# Side-chain substitutions in a nanobody against an actinomycete NUDIX protein

A site that mixes exposed hydrophobic side chains with acidic ones poses a double problem: a binder must cover the nonpolar surface while leaving nearby charges paired or solvated. Here the site is formed by strands and the adjoining helix and loops of a NUDIX domain-containing protein from Actinomycetes.

Target sequence: MRWPVSVKGVLFDDVGEVLLGLNDRDEWELIGGRLEHGEQPEEALVREFREESGLDVVPSGLVTAYCFDPVPGRTVLIVAYRCLLIGGRLRGSDEHSNVRFHPLPLPSSLALPHGYRHAIELCS

Starting nanobody (VHH): QVQLQESGGGLVQAGGSLRLSCTTSGRTFNIKIYSWFRQAPGEEREFVGAILRSGNAGYYADSVKGRFTISRDNAKNTFYLQMNSLKTEDTAVYYCAALVKVEGSKYGGTQYWGQGTQVTVSS

Computed backbone of the complex, before any changes:
């Protein structure tokens, strides 16, 4: 059994807002993506943040890991890290139509999977 | 509160090596992340690599991975960028940076920058 691994980052700005991206299913998600051949999880996080958001980050601690089915029968291992911003300019990507910081507390109506909400909560 | 000064830039032949230094001063005990960036003419500044003060692993851009290494000498308040197997596309102004945690801030820090040093790689 082989599960894809997706590495996600929790990034706050200077006022405590958290970075999220809106995906093609109209769900908000933490920025990140699939672990690729030859990468450590932290390397994937750094690469994906640049690709998806234009931002340069450094992982500053493992937050949580859990299994999640974004679609029925498609299990993914999520590995979430706390991040610190060191550079770059925020921009969207082909995978996310909107990437922006969100004020806390996040609205309960925000389409954001529980696992990502929990990861953010653990960093707060 | 933290000042940074790069040194060691210059002209080097492709395939060669060069070590850049970044001397830090001021309240250096608050530095959390040591990093290097570079900027070629007409391009945006790009990430080269970073290390955490508390960790041993470095994080590097794909274009330099395996060729560039960041290290620190805390006794000298200095960190380095060792550049090996240099290519003409490595030609840029190189900037060192240090992220300092601000007391009272929950989440962020202040990035302090050096003034830059030119590296030119000739074929």
């Amino acid at each position: 059994m082989r599960w894809p691994v997706s590495v996600k980052g929790v990034l706050f700005d200077d006022v405590g807002e958290v970075l999220l991206g809106l995906n093609d299913r109209d769900e908000w998600e933490l920025i990140g993506g699939r672990l690729e051949h030859g990468e450590q999880p932290e390397e994937a996080l750094v690469r994906e943040f640049r690709e998806e958001s234009g931002l340069d980050v450094v992982p500053s601690g493992l937050v949580t890991a859990y299994c999640f089915d974004p679609v029925p029968g498609r299990t993914v291992l999520i590995v979430a890290y706390r991040c610190l911003l060191i550079g770059g300019r925020l921009r969207g990507s082909d995978e996310h139509s909107n990437v922006r910081f969100h004020p806390l507390p996040l609205p309960s109506s925000l389409a954001l999977p529980h696992g990502y909400r929990h990861a953010i909560e653990l960093c707060s | 509160q933290v000042q940074l000064q790069e040194s060691g830039g210059g002209l080097v032949q492709a395939g060669g090596s060069l070590r850049l230094s970044c001397t830090t001063s001021g309240r250096t005990f608050n530095i959390k992340i040591y990093s290097w960036f570079r900027q070629a003419p007409g391009e945006e500044r790009e990430f080269v690599g970073a290390i955490l003060r508390s960790g041993n692993a470095g994080y590097y851009a794909d274009s330099v991975k395996g060729r560039f290494t960041i290290s620190r000498d805390n006794a000298k308040n200095t960190f380095y960028l060792q550049m090996n197997s240099l290519k003409t596309e490595d030609t840029a102004v190189y900037y060192c940076a240090a992220l300092v945690k601000v007391e009272g801030s929950k989440y962020g820090g202040t990035q302090y920058w050096g003034q830059g040093t030119q590296v030119t790689v000739s074929s």

All structures and binding outcomes here are computational predictions, not measurements. Residues are numbered sequentially along each chain, not by an antibody scheme. Each mutant is made from, and compared with, the working design, meaning the best design so far.

## 1. Y107L

In mutant Y107L, predicted target binding is diminished. Tyr107 in the binder's CDR3 lies against target Phe12 and Gly16, whereas leucine meets target Val15 instead. Binder Tyr59 also loses target Val46, while binder Lys101 gains target Leu84. A flat ring probably suits this patch better than a branched aliphatic group.

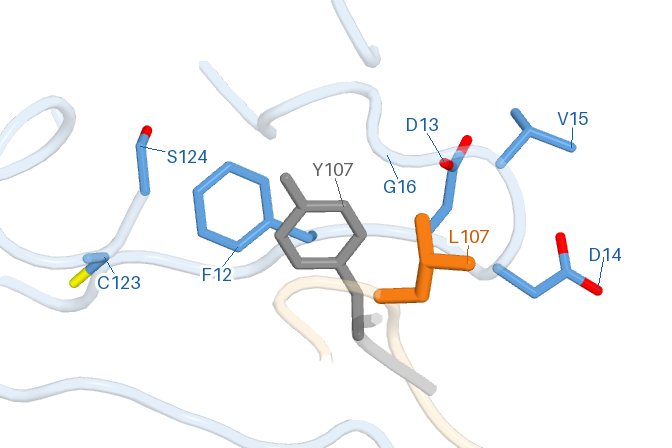
Y107L near target Phe12, Val15 and Gly16, with the old side chain gray, the new one orange and target residues blue. Here and below, any dashes link polar atoms that lie close in one sampled model; the text counts only contacts that most of the models share.

## 2. Y59K

The substitution evaluated is Y59K, and the result is a far looser predicted binder than the working design. Tyr59 in CDR2 spans target Glu42, Val46, Val58 and Pro59, but the lysine mutant cannot be placed reliably. Despite the acidic helix nearby, a positive charge appears to be a poor replacement for nonpolar packing.

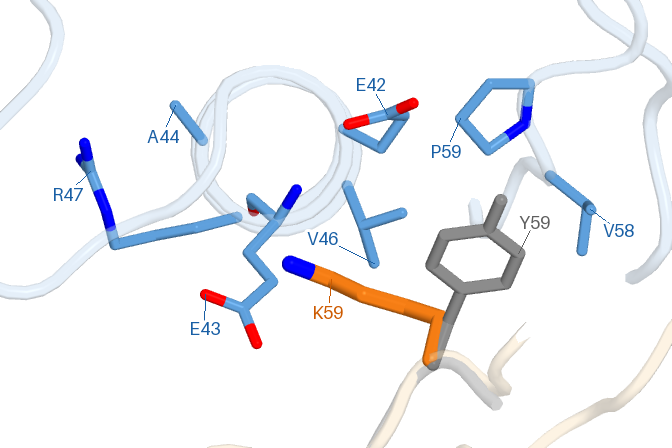
Y59K, laid onto the earlier design's pose, near target Glu42, Val46, Val58 and Pro59.

## 3. K32V

K32V is predicted to leave the nanobody binding more tightly. Both side chains at this CDR1 position only graze target Leu84, although binder Lys101 now settles against that residue. The direct contacts do not explain the gain, but removing a charge beside hydrophobic surface may contribute. K32V is carried forward.

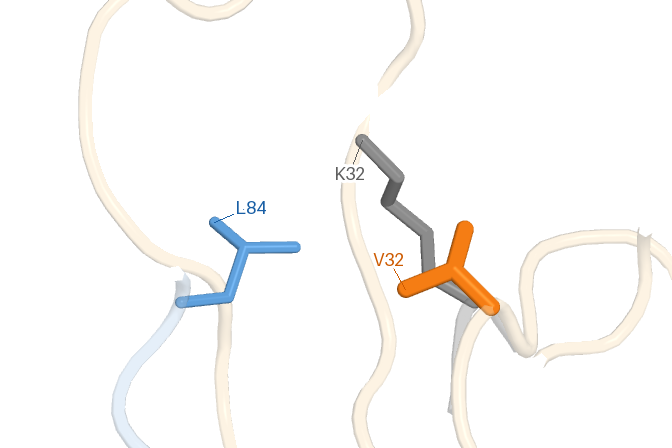
K32V beside target Leu84.

## 4. A50L/Q111W

The A50L/Q111W change seems to hurt predicted binding severely. Ala50 in CDR2 sits at the edge of contact with target Val58 and Ile86, while Gln111 in CDR3 rests on Ile86 and hydrogen-bonds to its backbone. The mutant has no dependable binding pose. Crowding around Ile86 is plausible, but neither substitution can be blamed separately.

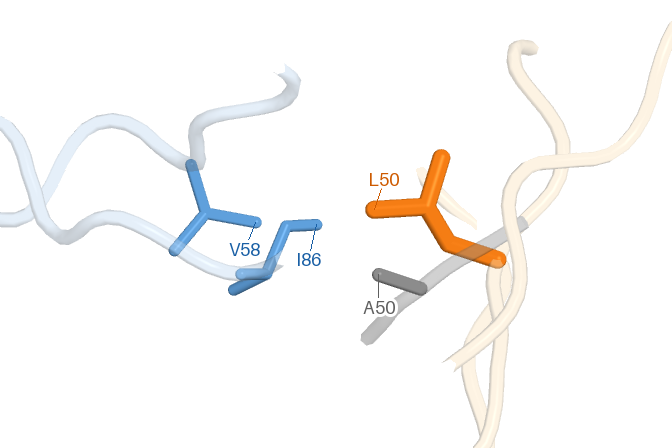
A50L near target Val58 and Ile86.

## 5. L52W

After L52W, the modelled binder holds the target far more loosely than the working design does. Leu52 in CDR2 contacts target Val58. Tryptophan keeps that contact, reaches target Pro59 and hydrogen-bonds to its backbone, while binder Lys101 leaves target Leu84. These changes do not account for so large a loss, and they show that added contacts need not improve a design.

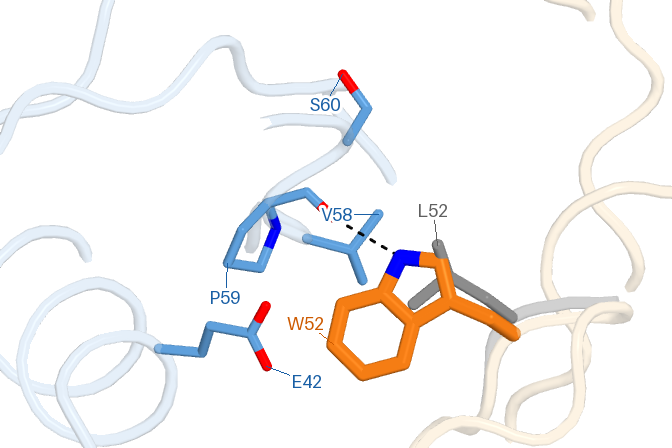
L52W near target Val58, Pro59 and Ser60.

## 6. V32L/A50Y

In mutant V32L/A50Y, computed binding is diminished. Binder Leu32, like valine, only brushes target Leu84. Binder Tyr50 presses on target Val58, but binder Leu52 and Tyr59 both lose that residue, and Tyr59 shifts from target Glu42 to Glu43. The new ring may displace its neighbours, although the substitutions are not tested separately.

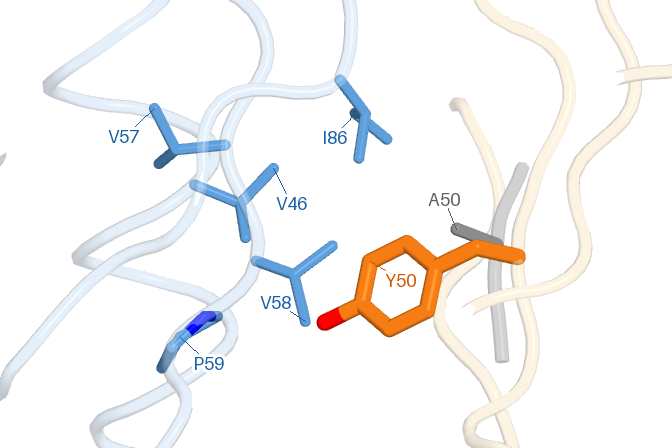
A50Y near target Val46, Val58, Pro59 and Ile86.

## 7. Y59T

Evaluating Y59T yields a much looser predicted binder than the working design. Binder Thr59 retains target Val46 but gives up Glu42, Val58 and Pro59. Elsewhere, binder Phe37 loses target Gly87 and binder Lys101 loses target Leu84. A side chain that is both short and polar probably covers this patch poorly.

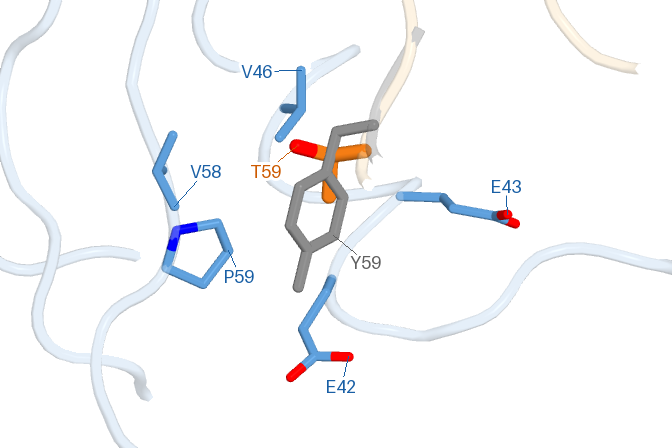
Y59T near target Glu42, Val46, Val58 and Pro59.

## 8. I33L

I33L is expected to leave the nanobody binding far less tightly. Ile33 in CDR1 nestles among target Val58, Leu84 and Ile86, whereas the leucine mutant gives no trustworthy complex. Because these isomers are alike in size and hydrophobicity, the position of the branch is the likely cause.

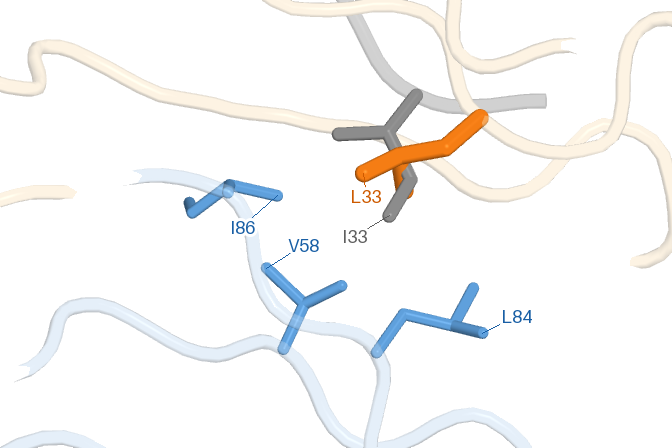
I33L among target Val58, Leu84 and Ile86.

## 9. I33T

The I33T change seems to do little to predicted binding. Binder Thr33 keeps target Val58 and Ile86, though both it and binder Lys101 lose target Leu84. Threonine branches at the β-carbon as isoleucine does, which suggests that shape matters more than polarity here. The working design keeps Ile33.

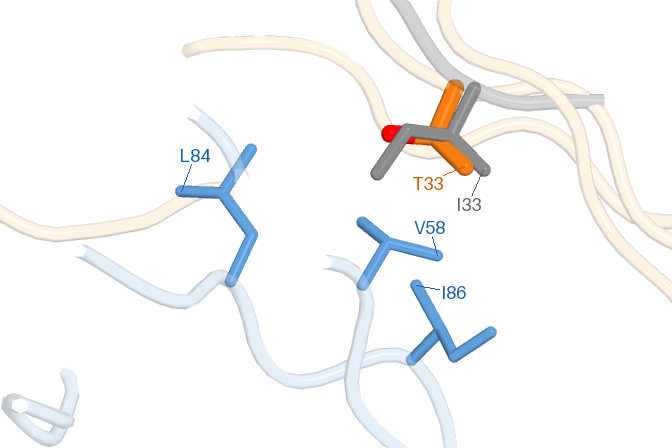
I33T among target Val58, Leu84 and Ile86.

## 10. Q111L

After Q111L, the binder is predicted to hold the target much more loosely than the working design does. Leucine lacks the amide that lets binder Gln111 hydrogen-bond to the backbone of target Ile86, and it also differs in shape. The mutant's placement is too uncertain to show which difference matters.

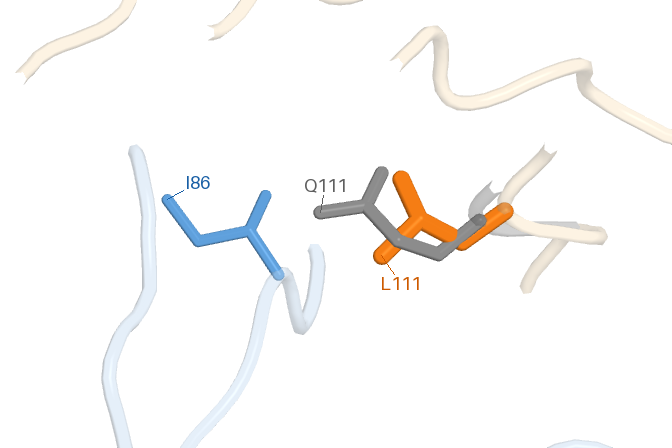
Q111L beside target Ile86.

## 11. Y107F/G109K

In mutant Y107F/G109K, predicted binding is enhanced. Binder Phe107 keeps the ring contacts with target Phe12 and Gly16 and adds Asp14. Binder Gly109 only skims target Asp14, and Lys109 lightly touches both that residue and target Leu84. Binder Leu52 gains target Ser60, while binder Lys101 loses Leu84. Dropping the hydroxyl may improve the ring's fit, and lysine may complement the acidic loop, but their contributions cannot be separated. Both substitutions are carried forward.

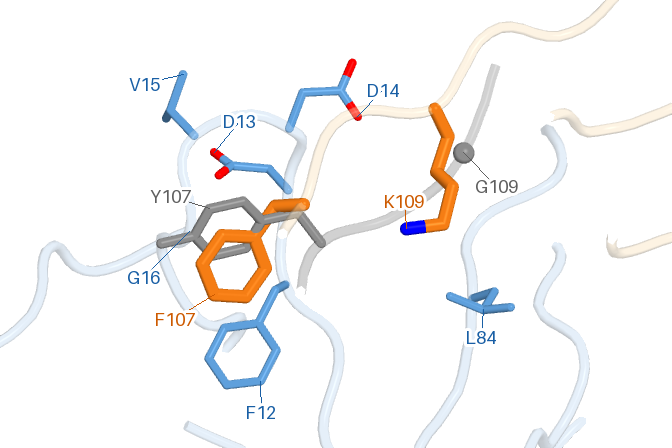
Y107F/G109K near target Phe12, Asp14, Gly16 and Leu84.

## 12. S35W

With S35W under evaluation, the result is a far looser computed binder than the working design. Ser35 in CDR1 makes only marginal contact with target Ile86, and with tryptophan no convincing pose emerges. There is probably too little room for an indole.

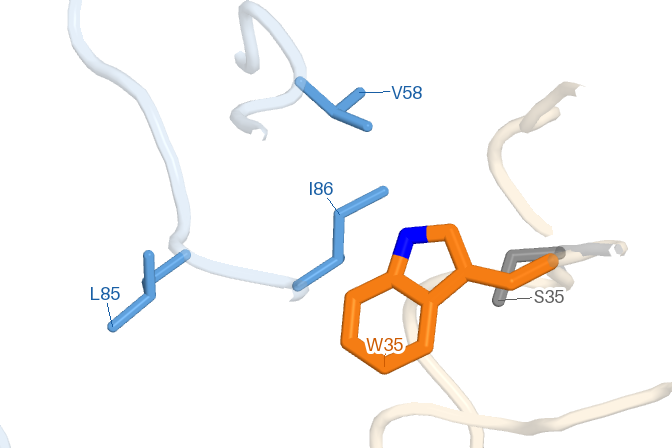
S35W, laid onto the earlier design's pose, near target Val58, Leu85 and Ile86.

## 13. S35L

In the prediction, S35L leaves the nanobody binding much less tightly. Binder Leu35 makes full contact with target Ile86, which serine hardly reaches. However, binder Ile33 and Phe37 lose Ile86, and binder Phe47 loses target Asp56. As with tryptophan, added bulk seems to be the problem, here perhaps wedging the surfaces apart.

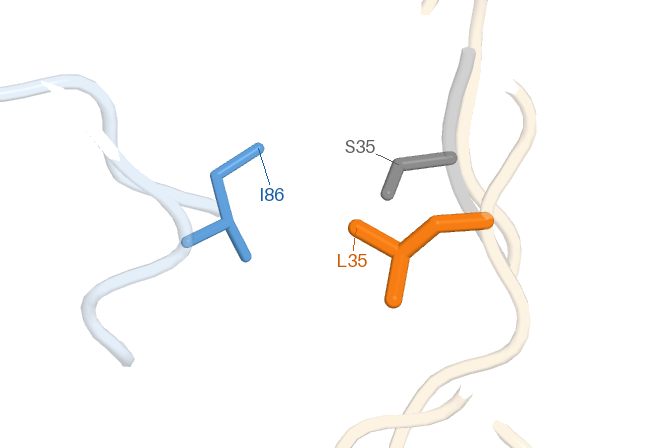
S35L beside target Ile86.

## 14. Y59V/Q111V

The Y59V/Q111V change seems to make little difference to modelled binding. Binder Val59 keeps target Glu42, Val46 and Val58, losing Pro59. Binder Val111 trades the hydrogen bond to target Ile86 for nonpolar contact. Binder Ser35 also closes on Ile86, and binder Lys109 on target Leu84.

Set against the earlier mutants, this suggests that binder position 59 needs nonpolar surface more than a ring, and that the hydrogen bond at 111 is dispensable if the replacement fits. One substitution could, however, be offsetting the other. Neither is carried forward.

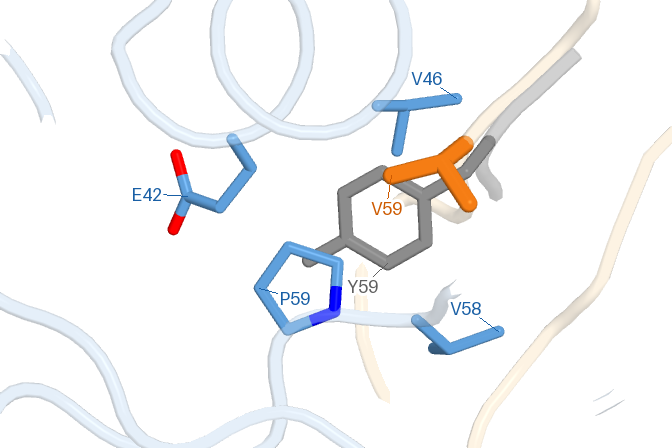
Y59V near target Glu42, Val46, Val58 and Pro59.

## 15. I33V

After I33V, the binder is predicted to hold the target more tightly than the working design does. Binder Val33 keeps target Ile86 and releases Val58 and Leu84, while binder Lys109 moves onto Leu84. Contacts alone do not explain the gain, but a smaller side chain that is still β-branched may let the surfaces seat more easily. I33V is kept.

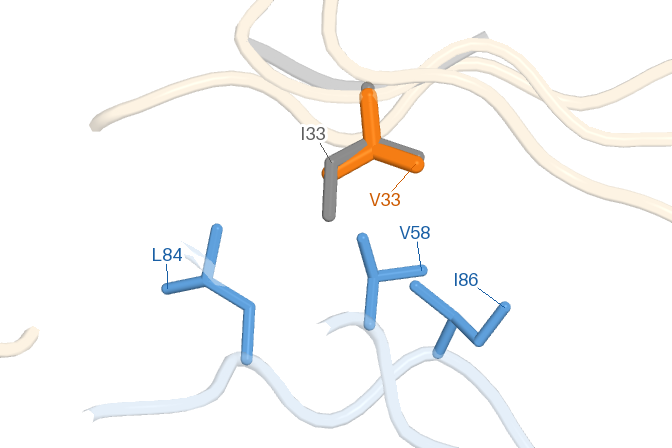
I33V among target Val58, Leu84 and Ile86.

## The final design and the target's preferences

The best design overall carries K32V/I33V/Y107F/G109K. It is predicted to bind far better than the starting nanobody, and its interface is modelled with confidence.

Final sequence: QVQLQESGGGLVQAGGSLRLSCTTSGRTFNIVVYSWFRQAPGEEREFVGAILRSGNAGYYADSVKGRFTISRDNAKNTFYLQMNSLKTEDTAVYYCAALVKVEGSKFGKTQYWGQGTQVTVSS

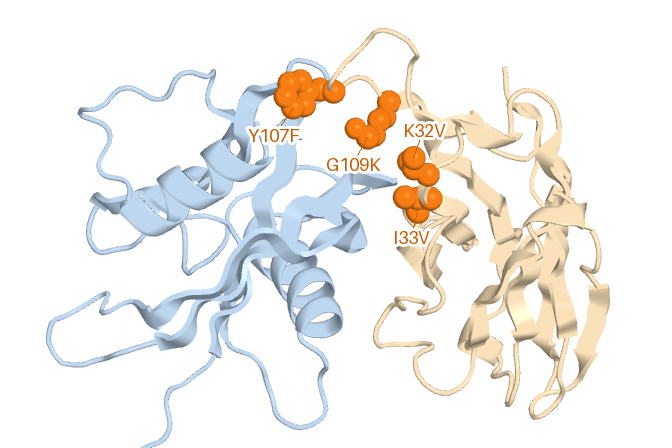
The final complex, with the target pale blue, the binder pale orange and side chains that differ from the start as orange spheres.

The modelled interface centres on target Ile86, which is covered by binder Val33 and framework Phe37 and Phe47, with binder Gln111 hydrogen-bonded to its backbone. Binder Leu52 and Tyr59 cover target Val58 and its surroundings. Binder Phe107 lies against target Phe12, Asp14 and Gly16, while binder Lys109 rests on target Leu84 and forms a backbone hydrogen bond to Asp14. Framework Glu44 and Lys65 form salt bridges with target Arg89 and Glu43, respectively.

On the binder, the predictions favor valine over lysine at 32, a β-branched residue at 33 (preferably valine), and small side chains at 35 and probably 50. They favor leucine over tryptophan at 52, nonpolar surface at 59, and an aromatic ring at 107, best as phenylalanine paired with Lys109. Glutamine suits 111, where valine is tolerated alongside Val59. They disfavor leucine at 33, 107 or 111, lysine or threonine at 59, and bulk that wins a local contact at the expense of neighbouring ones.